The target was a DUF1330 domain-containing protein from Pseudomonadota.

Target sequence: MHLIEILLPLRDADGEAFPAEYYDDLAQHLTDKFGGVTSFLRAPAEGRWHGGGATQREDIAVMEVMARSFDREWWAALKNELTAKFRQEELIVRCQMVELL

Starting nanobody, numbered sequentially along the chain: EVQLLESGGGLVQPGGSLRLSCAASGRTSGLKSMGWFRQAPGKGREFVATIYLTTGLAYYGDSVKGRFTISRDNSKNTAYLQMNSLRAEDTAVYYCAAAAEYSPDWYGPSGYDYWGQGTQVTVSS

The predicted pose of the binder on its target:
Amino acid sequence: MHLIEILLPLRDADGEAFPAEYYDDLAQHLTDKFGGVTSFLRAPAEGRWHGGGATQREDIAVMEVMARSFDREWWAALKNELTAKFRQEELIVRCQMVELL
Amino acid sequence: EVQLLESGGGLVQPGGSLRLSCAASGRTSGLKSMGWFRQAPGKGREFVATIYLTTGLAYYGDSVKGRFTISRDNSKNTAYLQMNSLRAEDTAVYYCAAAAEYSPDWYGPSGYDYWGQGTQVTVSS
Repeated sequence: MHLIEILLPLRDADGEAFPAEYYDDLAQHLTDKFGGVTSFLRAPAEGRWHGGGATQREDIAVMEVMARSFDREWWAALKNELTAKFRQEELIVRCQMVELL
Repeated sequence: EVQLLESGGGLVQPGGSLRLSCAASGRTSGLKSMGWFRQAPGKGREFVATIYLTTGLAYYGDSVKGRFTISRDNSKNTAYLQMNSLRAEDTAVYYCAAAAEYSPDWYGPSGYDYWGQGTQVTVSS
């Protein structure tokens, strides 16, 4: 199984929240395609996986998908769509192999 | 170059349905999205819907959510707009649009590189 995580900002560069529809529409699409999605807010206690960059962290939205296969072209396209939509330089989309017990 | 050809417009009663098609030809392999705008007489082009071709993720204008559905068939380089529960306010020329780049301006005409000639939809009681 593949665990795919999408890390989404909650606010733009001016501090304004993105429309709720951005998250709801994405979550619905992922649910339709993969059968489910887990969404959660990640608190500013970000040091371990934040990477230690100069950027100060706000809360982020994380969407998780479990999939039996990993279509790199599809996920790369999604990353590029969301990068433009959220006005980012590059969104993080990451994948790891997991074992379901 | 990419050419877009709309079809499926016509006259329909309120509450009726129509399905628009937009066939893309030419250098279509670089297209990222296809969508629909509409223009009523004396008004600017209003965003209707867009679909990203690889992911199938779709977005709709507020006035059409729940009534219109955009879809695509990548093997035919064609986008479709299923329009249900049509109202007199939906009367317009419907233009197909396509983009070769991802853009934050997907809800406006500036987010699109190619345009069709338009097809008339008339909803008349």

All structures and binding effects described here came from computation, not from experiment.

The first mutant combined Leu57Ile in CDR2 with Tyr102His in CDR3, and it ranked far worse than the starting nanobody. Leu57 had rested against target Leu26 and His29, and Tyr102 against target Asn80 and Glu81. The mutant could not be placed reliably on the target, so its contacts were unknown, and neither substitution could be blamed alone.

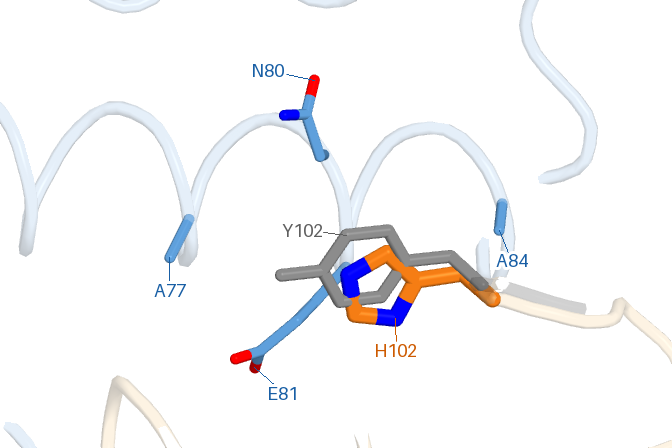
Tyr102His is overlaid on the parent's pose near target Asn80 and Glu81, with the old side chain gray, the new one orange and target residues blue. Dashes in these pictures mark polar contacts in a single prediction; the description keeps to bonds found in a majority of the models.

Thr54Ile, in CDR2, raised predicted affinity. Both threonine and isoleucine lay against Trp74 and Ala77 on a target helix. Isoleucine kept the branched shape while replacing a hydroxyl with more hydrocarbon, which probably suited these nonpolar neighbors better. The substitution entered the parent sequence.

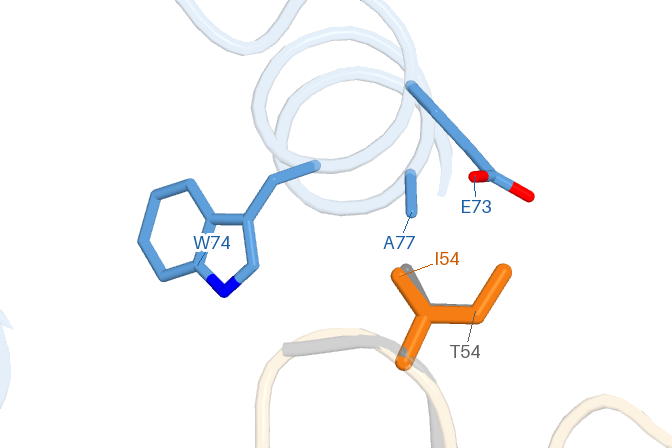
Thr54Ile is shown beside target Glu73, Trp74 and Ala77.

Ala100Lys, in CDR3, was predicted to be neutral. Neither side chain made a lasting contact with the target, so the added positive charge apparently found no partner. Ala100 was retained.

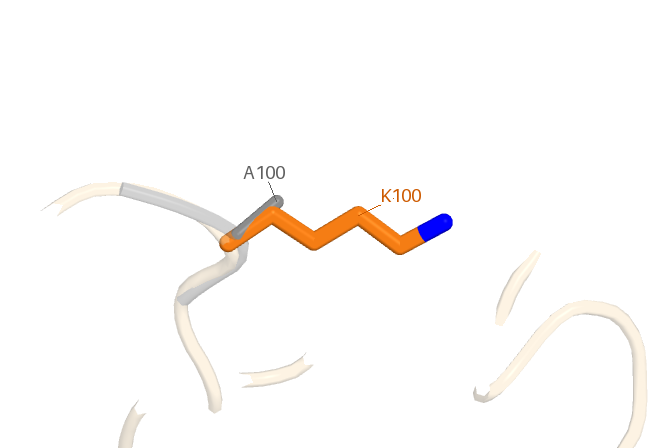
Ala100Lys is shown with no target residue near enough to draw.

With Tyr59Trp in CDR2, the ranking stayed about the same. Tyrosine had touched target Lys85 and formed a hydrogen bond with it. Tryptophan lost that bond but spread across target Tyr22, Asp25 and Lys85, while binder Lys65 gained a salt bridge to target Asp25. The gains and the loss may have offset each other, and the parent sequence kept tyrosine.

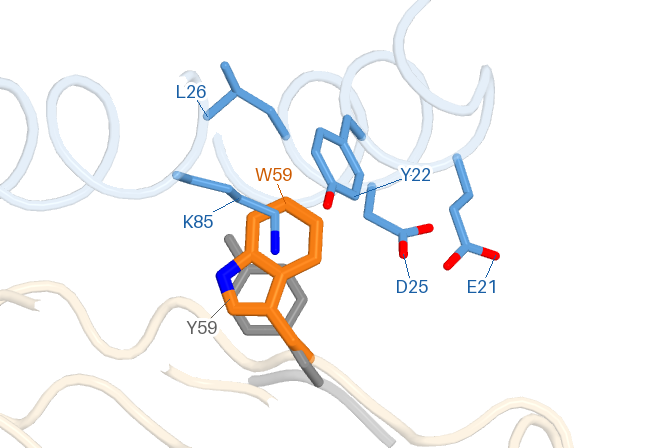
Tyr59Trp is shown with target Tyr22, Asp25 and Lys85.

The Ala58Pro mutant was predicted to bind more tightly. Alanine had made no persistent contact, whereas proline sat against target His29 and hydrogen-bonded to it through the backbone. Elsewhere, binder Ile54 shifted from target Trp74 to Glu73, and binder Asp105 formed a salt bridge with target Arg87. Binder Thr55 gave up its backbone bond to His29, and binder Leu57 left target Leu26. Because proline restricts backbone rotation, it may have held CDR2 in a shape that fitted this surface. Pro58 was carried forward.

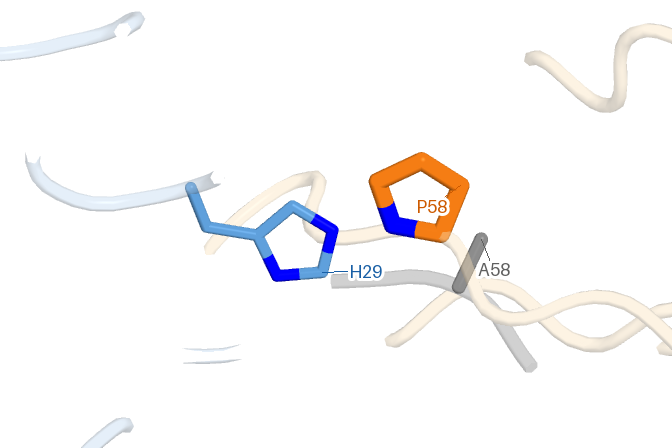
Ala58Pro is shown next to target His29.

Glu101Lys and Tyr107Asn, made together in CDR3, were predicted to be beneficial. Position 101 had no stable target contact before or after, and Asn107 lost the glancing contact that tyrosine had made with target Arg87. The salt bridge from binder Asp105 to Arg87 also disappeared, so the contacts did not explain the gain. Replacing a negative charge with a positive one might have helped near a site with several acidic residues, but neither substitution was tested alone. Both joined the parent sequence.

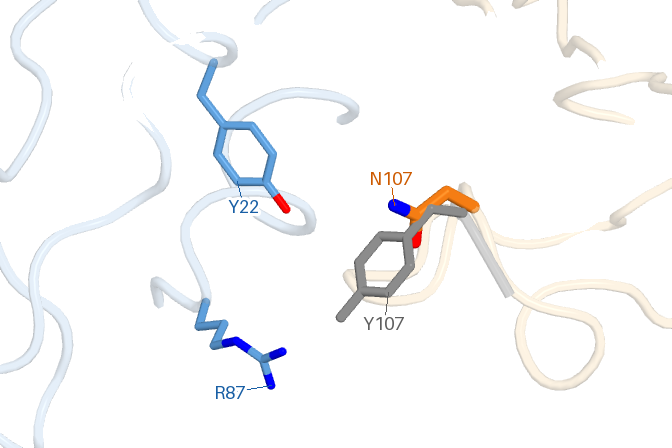
Tyr107Asn is shown with target Tyr22 and Arg87.

Tyr59Trp was tried again in this updated parent sequence, and predicted affinity fell. Tyr59 now lay against target Asp25 and His29, while tryptophan again reached target Tyr22, Asp25 and Lys85. Binder Pro58 lost both its packing and its hydrogen bond with His29, and binder Leu57 lost target Trp74, although binder Ile54 and Thr55 recovered earlier contacts. The larger ring seemed to conflict with the arrangement around Pro58, which could explain why a previously neutral substitution now carried a cost.

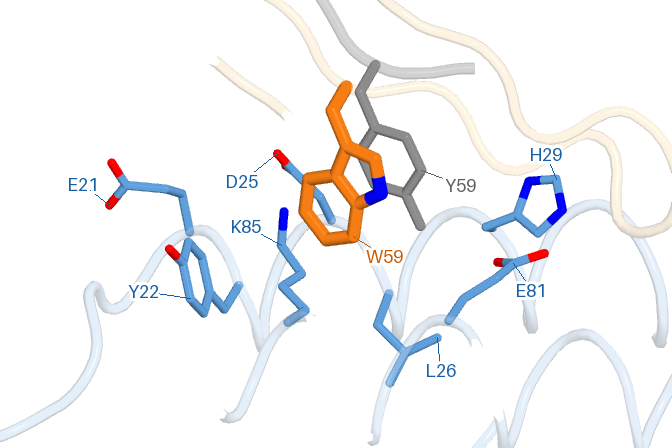
Tyr59Trp is shown among target Tyr22, Asp25, His29 and Lys85.

Tyr102His on its own was predicted to be strongly deleterious. Histidine still met target Asn80 and Glu81, but binder Pro104 lost target Ala84, and binder Asp62 came close to the similarly charged target Glu21. The smaller, more polar ring probably covered this stretch of helix less well. This substitution could therefore have been enough to account for the first mutant's result, leaving the effect of Leu57Ile unknown.

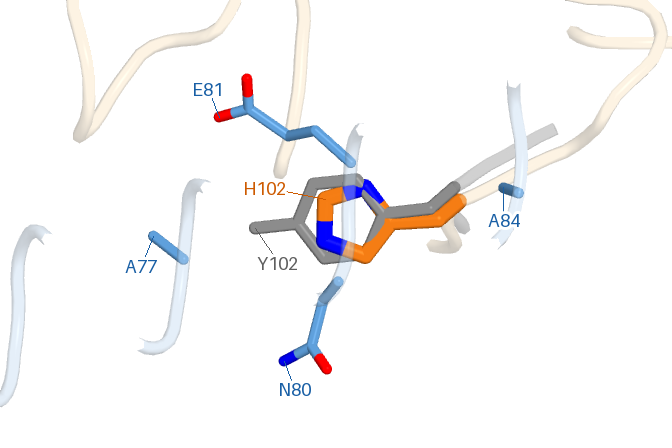
Tyr102His is shown with target Ala77, Asn80, Glu81 and Ala84.

The Tyr52Ala mutant, altered in CDR2, ranked worse. Alanine still touched target Glu81, though a methyl group presumably offered much less packing surface than the ring. Binder Ile54 lost target Glu73, binder Leu57 lost target Trp74, and the backbone bond to target His29 passed from binder Pro58 back to Thr55. Binder Asp62 again approached target Glu21. Removing the ring thus appeared to affect how the whole loop sat.

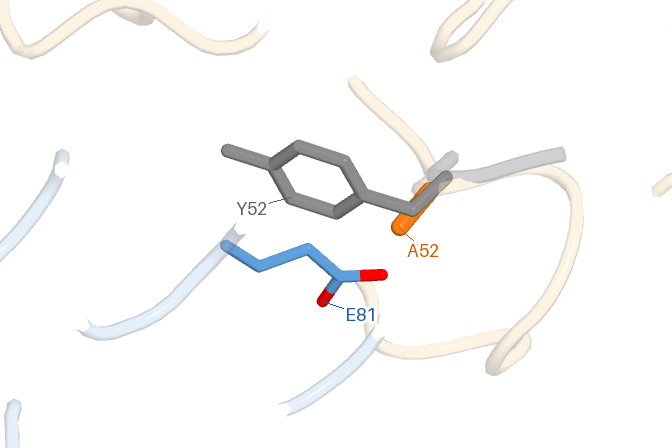
Tyr52Ala is shown beside target Glu81.

Pairing Tyr52Leu with Tyr102Lys lowered predicted affinity sharply. Both tyrosines had leaned on target Glu81, and no dependable binding geometry emerged without them. Losing two rings around the same helix was a plausible cause, but this mutant could not separate their contributions.

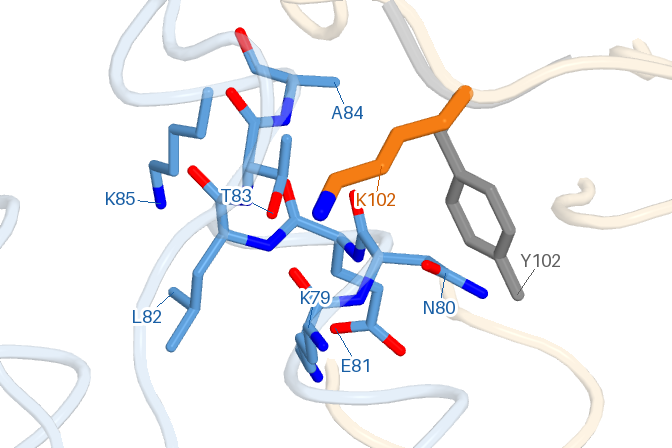
Tyr102Lys is overlaid on the parent's pose near target Asn80, Glu81 and Ala84.

Pro104Tyr, in CDR3, was predicted to weaken binding. Tyrosine kept proline's contacts with target Ala84 and Arg87 and added hydrogen bonds, from its own backbone to Arg87 and to the backbone of target Gln88. In CDR2, however, Thr55 lost its backbone bond to target Trp74, Leu57 left that same residue, and Ile54 moved off target Glu73. The local gains may have been outweighed by this shift or by the loss of proline's rigidity.

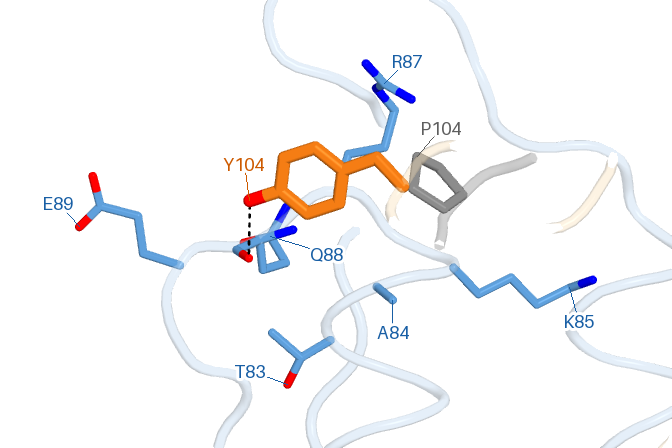
Pro104Tyr is shown with target Ala84, Arg87 and Gln88.

Tyr59Phe ranked far worse than the parent sequence. Without its hydroxyl, the ring left target Asp25 and His29 and settled against target Lys85. Binder Thr55 lost its backbone bond to target Trp74, and binder Leu57 moved from Trp74 to target Leu26. A ring with a polar group may have suited this polar patch, consistent with the milder results for tryptophan. Still, the hydroxyl had no identified hydrogen bond in this parent, so the contacts did not fully explain the size of the drop.

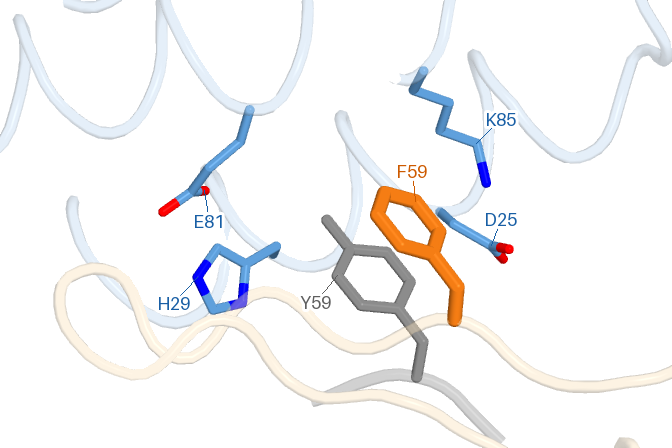
Tyr59Phe is shown among target Asp25, His29 and Lys85.

The mutant carrying Tyr102Asn and Pro104Ile was predicted to bind much more weakly. Asn102 kept target Glu81 but lost Asn80, and Ile104 kept target Arg87 but lost Ala84. Binder Pro58 also lost its bond to target His29. CDR3 seemed to cover less of the helix, although the share due to each substitution was unresolved.

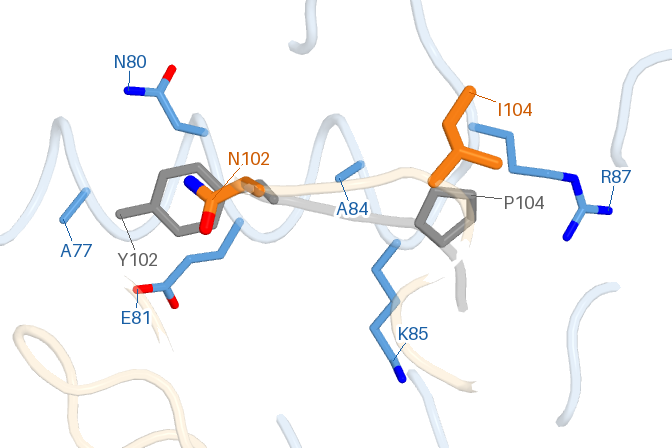
Tyr102Asn and Pro104Ile are shown with target Asn80, Glu81, Ala84 and Arg87.

Thr55Asp caused a large fall in predicted affinity. Threonine had nestled among target Trp74, Ala77, Leu78 and Glu81, hydrogen-bonding to Glu81 and, through its backbone, to Trp74. The mutant gave no trustworthy pose. Aspartate would probably have buried a negative charge in a largely nonpolar pocket and replaced a hydrogen-bond donor with a group that repelled Glu81.

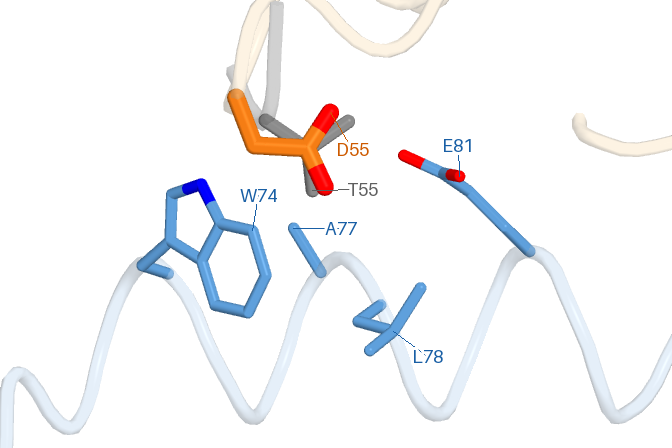
Thr55Asp is overlaid on the parent's pose among target Trp74, Ala77, Leu78 and Glu81.

Together, Tyr52Lys and Pro104Val were predicted to be highly deleterious. Lysine touched target Glu81, as tyrosine had, but formed no salt bridge despite its opposite charge. Valine held on to target Ala84 and lost Arg87, and the bond between binder Pro58 and target His29 was again absent. Either substitution, or both, could have been responsible.

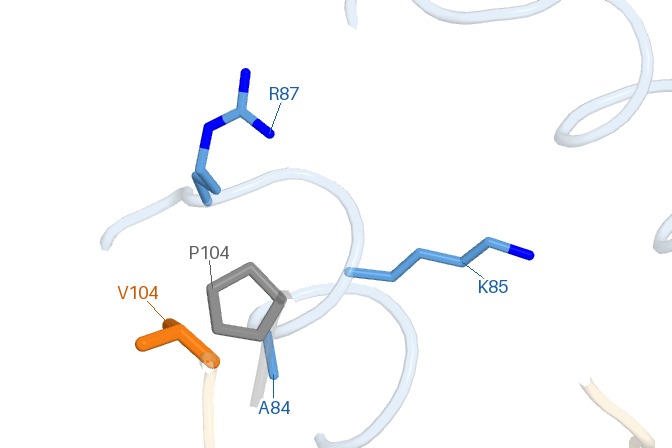
Pro104Val is shown beside target Ala84, Lys85 and Arg87.

Tyr52His with Ser103Trp ranked far below the parent sequence. Tyr52 had contacted target Glu81, while Ser103 had only grazed target Ala84. The mutant's placement was too uncertain to assign contacts. Tryptophan might have crowded the helix, or histidine might have been a poor replacement for the larger ring.

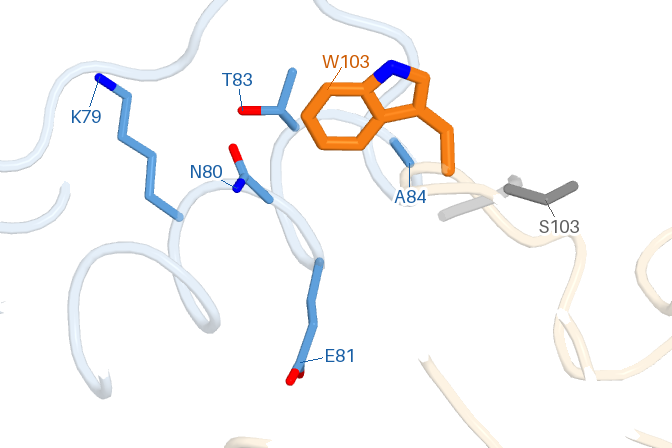
Ser103Trp is overlaid on the parent's pose near target Asn80, Thr83 and Ala84.

Trp106Tyr, in CDR3, left predicted affinity essentially unchanged. Tryptophan had lain against target Tyr22 and Lys85 and hydrogen-bonded to Tyr22, whereas tyrosine retained only the Lys85 contact. The Tyr22 interactions therefore seemed dispensable, at least with another aromatic ring in place. Trp106 stayed in the parent sequence.

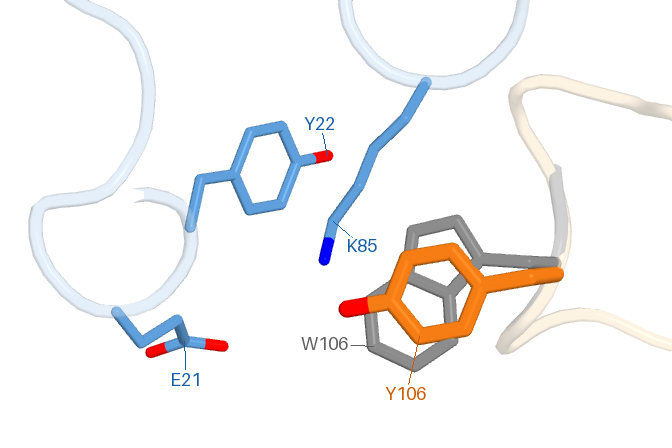
Trp106Tyr is shown with target Glu21, Tyr22 and Lys85.

When Tyr102Lys was made alone, predicted affinity fell steeply. Tyrosine's packing against target Asn80 and Glu81 gave way to marginal contacts with target Asn80, Thr83 and Ala84, and lysine did not pair with Glu81. Binder Ile54, Leu57 and Pro58 also lost interactions. Taken with the histidine result, this suggested that the helix favored a broad ring here over a complementary charge.

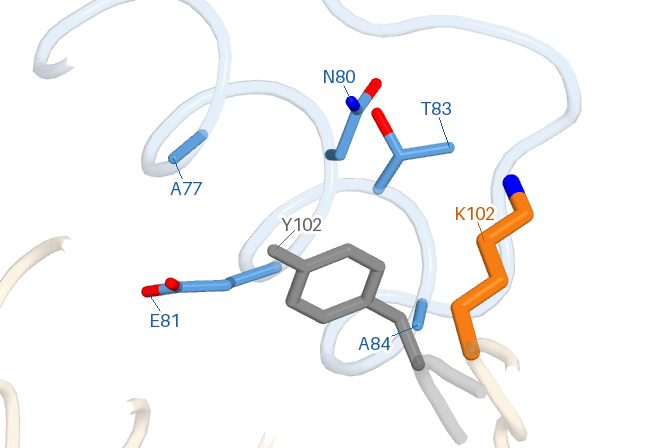
Tyr102Lys is shown with target Asn80, Glu81, Thr83 and Ala84.

The Pro58Gln mutant was predicted to bind more weakly. Glutamine made no sustained target contact, forfeiting proline's packing and backbone bond with target His29. Binder Tyr59 also left His29 and regained its hydrogen bond to target Lys85, while binder Thr55 bonded to His29 again. These contacts resembled those seen with alanine at position 58, supporting the idea that proline organized the loop.

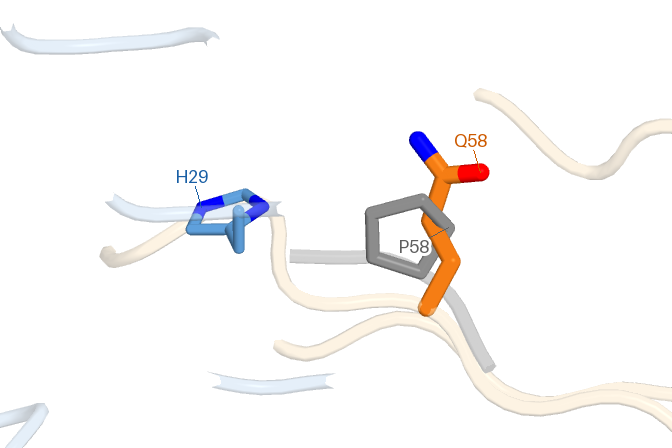
Pro58Gln is shown next to target His29.

The best design overall carried Thr54Ile, Ala58Pro, Glu101Lys and Tyr107Asn. It ranked far better than the starting nanobody, and its interface was predicted with confidence.

Final sequence: EVQLLESGGGLVQPGGSLRLSCAASGRTSGLKSMGWFRQAPGKGREFVATIYLITGLPYYGDSVKGRFTISRDNSKNTAYLQMNSLRAEDTAVYYCAAAAKYSPDWNGPSGYDYWGQGTQVTVSS

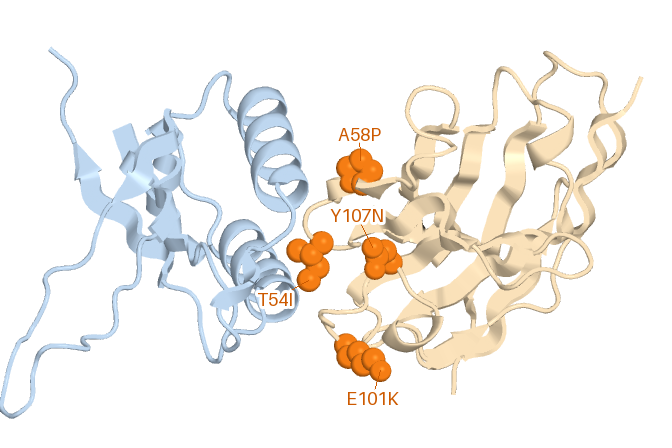
The whole final complex is shown with the target pale blue, the binder pale orange and the side chains that differ from the start as orange spheres.

The predictions favored a binder that covered the target's helices with CDR2 and CDR3, using mainly aromatic and compact, uncharged side chains. In CDR2, they favored threonine at 55 in the pocket formed by target Trp74, Ala77, Leu78 and Glu81, nonpolar isoleucine at 54 beside target Ala77, and proline at 58 against target His29. Tyrosine was preferred at binder position 52 against target Glu81, at 59 against target Asp25 and His29, and especially at 102 against target Asn80 and Glu81. Proline was the best residue tried at binder position 104, spanning target Ala84 and Arg87, while position 106 accepted tryptophan or tyrosine. Binder Lys101 and Asn107 were favored as a pair, without steady contacts of their own.

The predictions argued against an acidic side chain at binder position 55, against shrinking the rings at 52 or 102, and against trading Tyr102 for lysine, even beside a target glutamate. Seemingly conservative substitutions at binder Tyr59 were also unfavorable once Pro58 was present. New contacts at a substituted position did not guarantee higher predicted affinity, particularly when they came with a rearranged CDR2.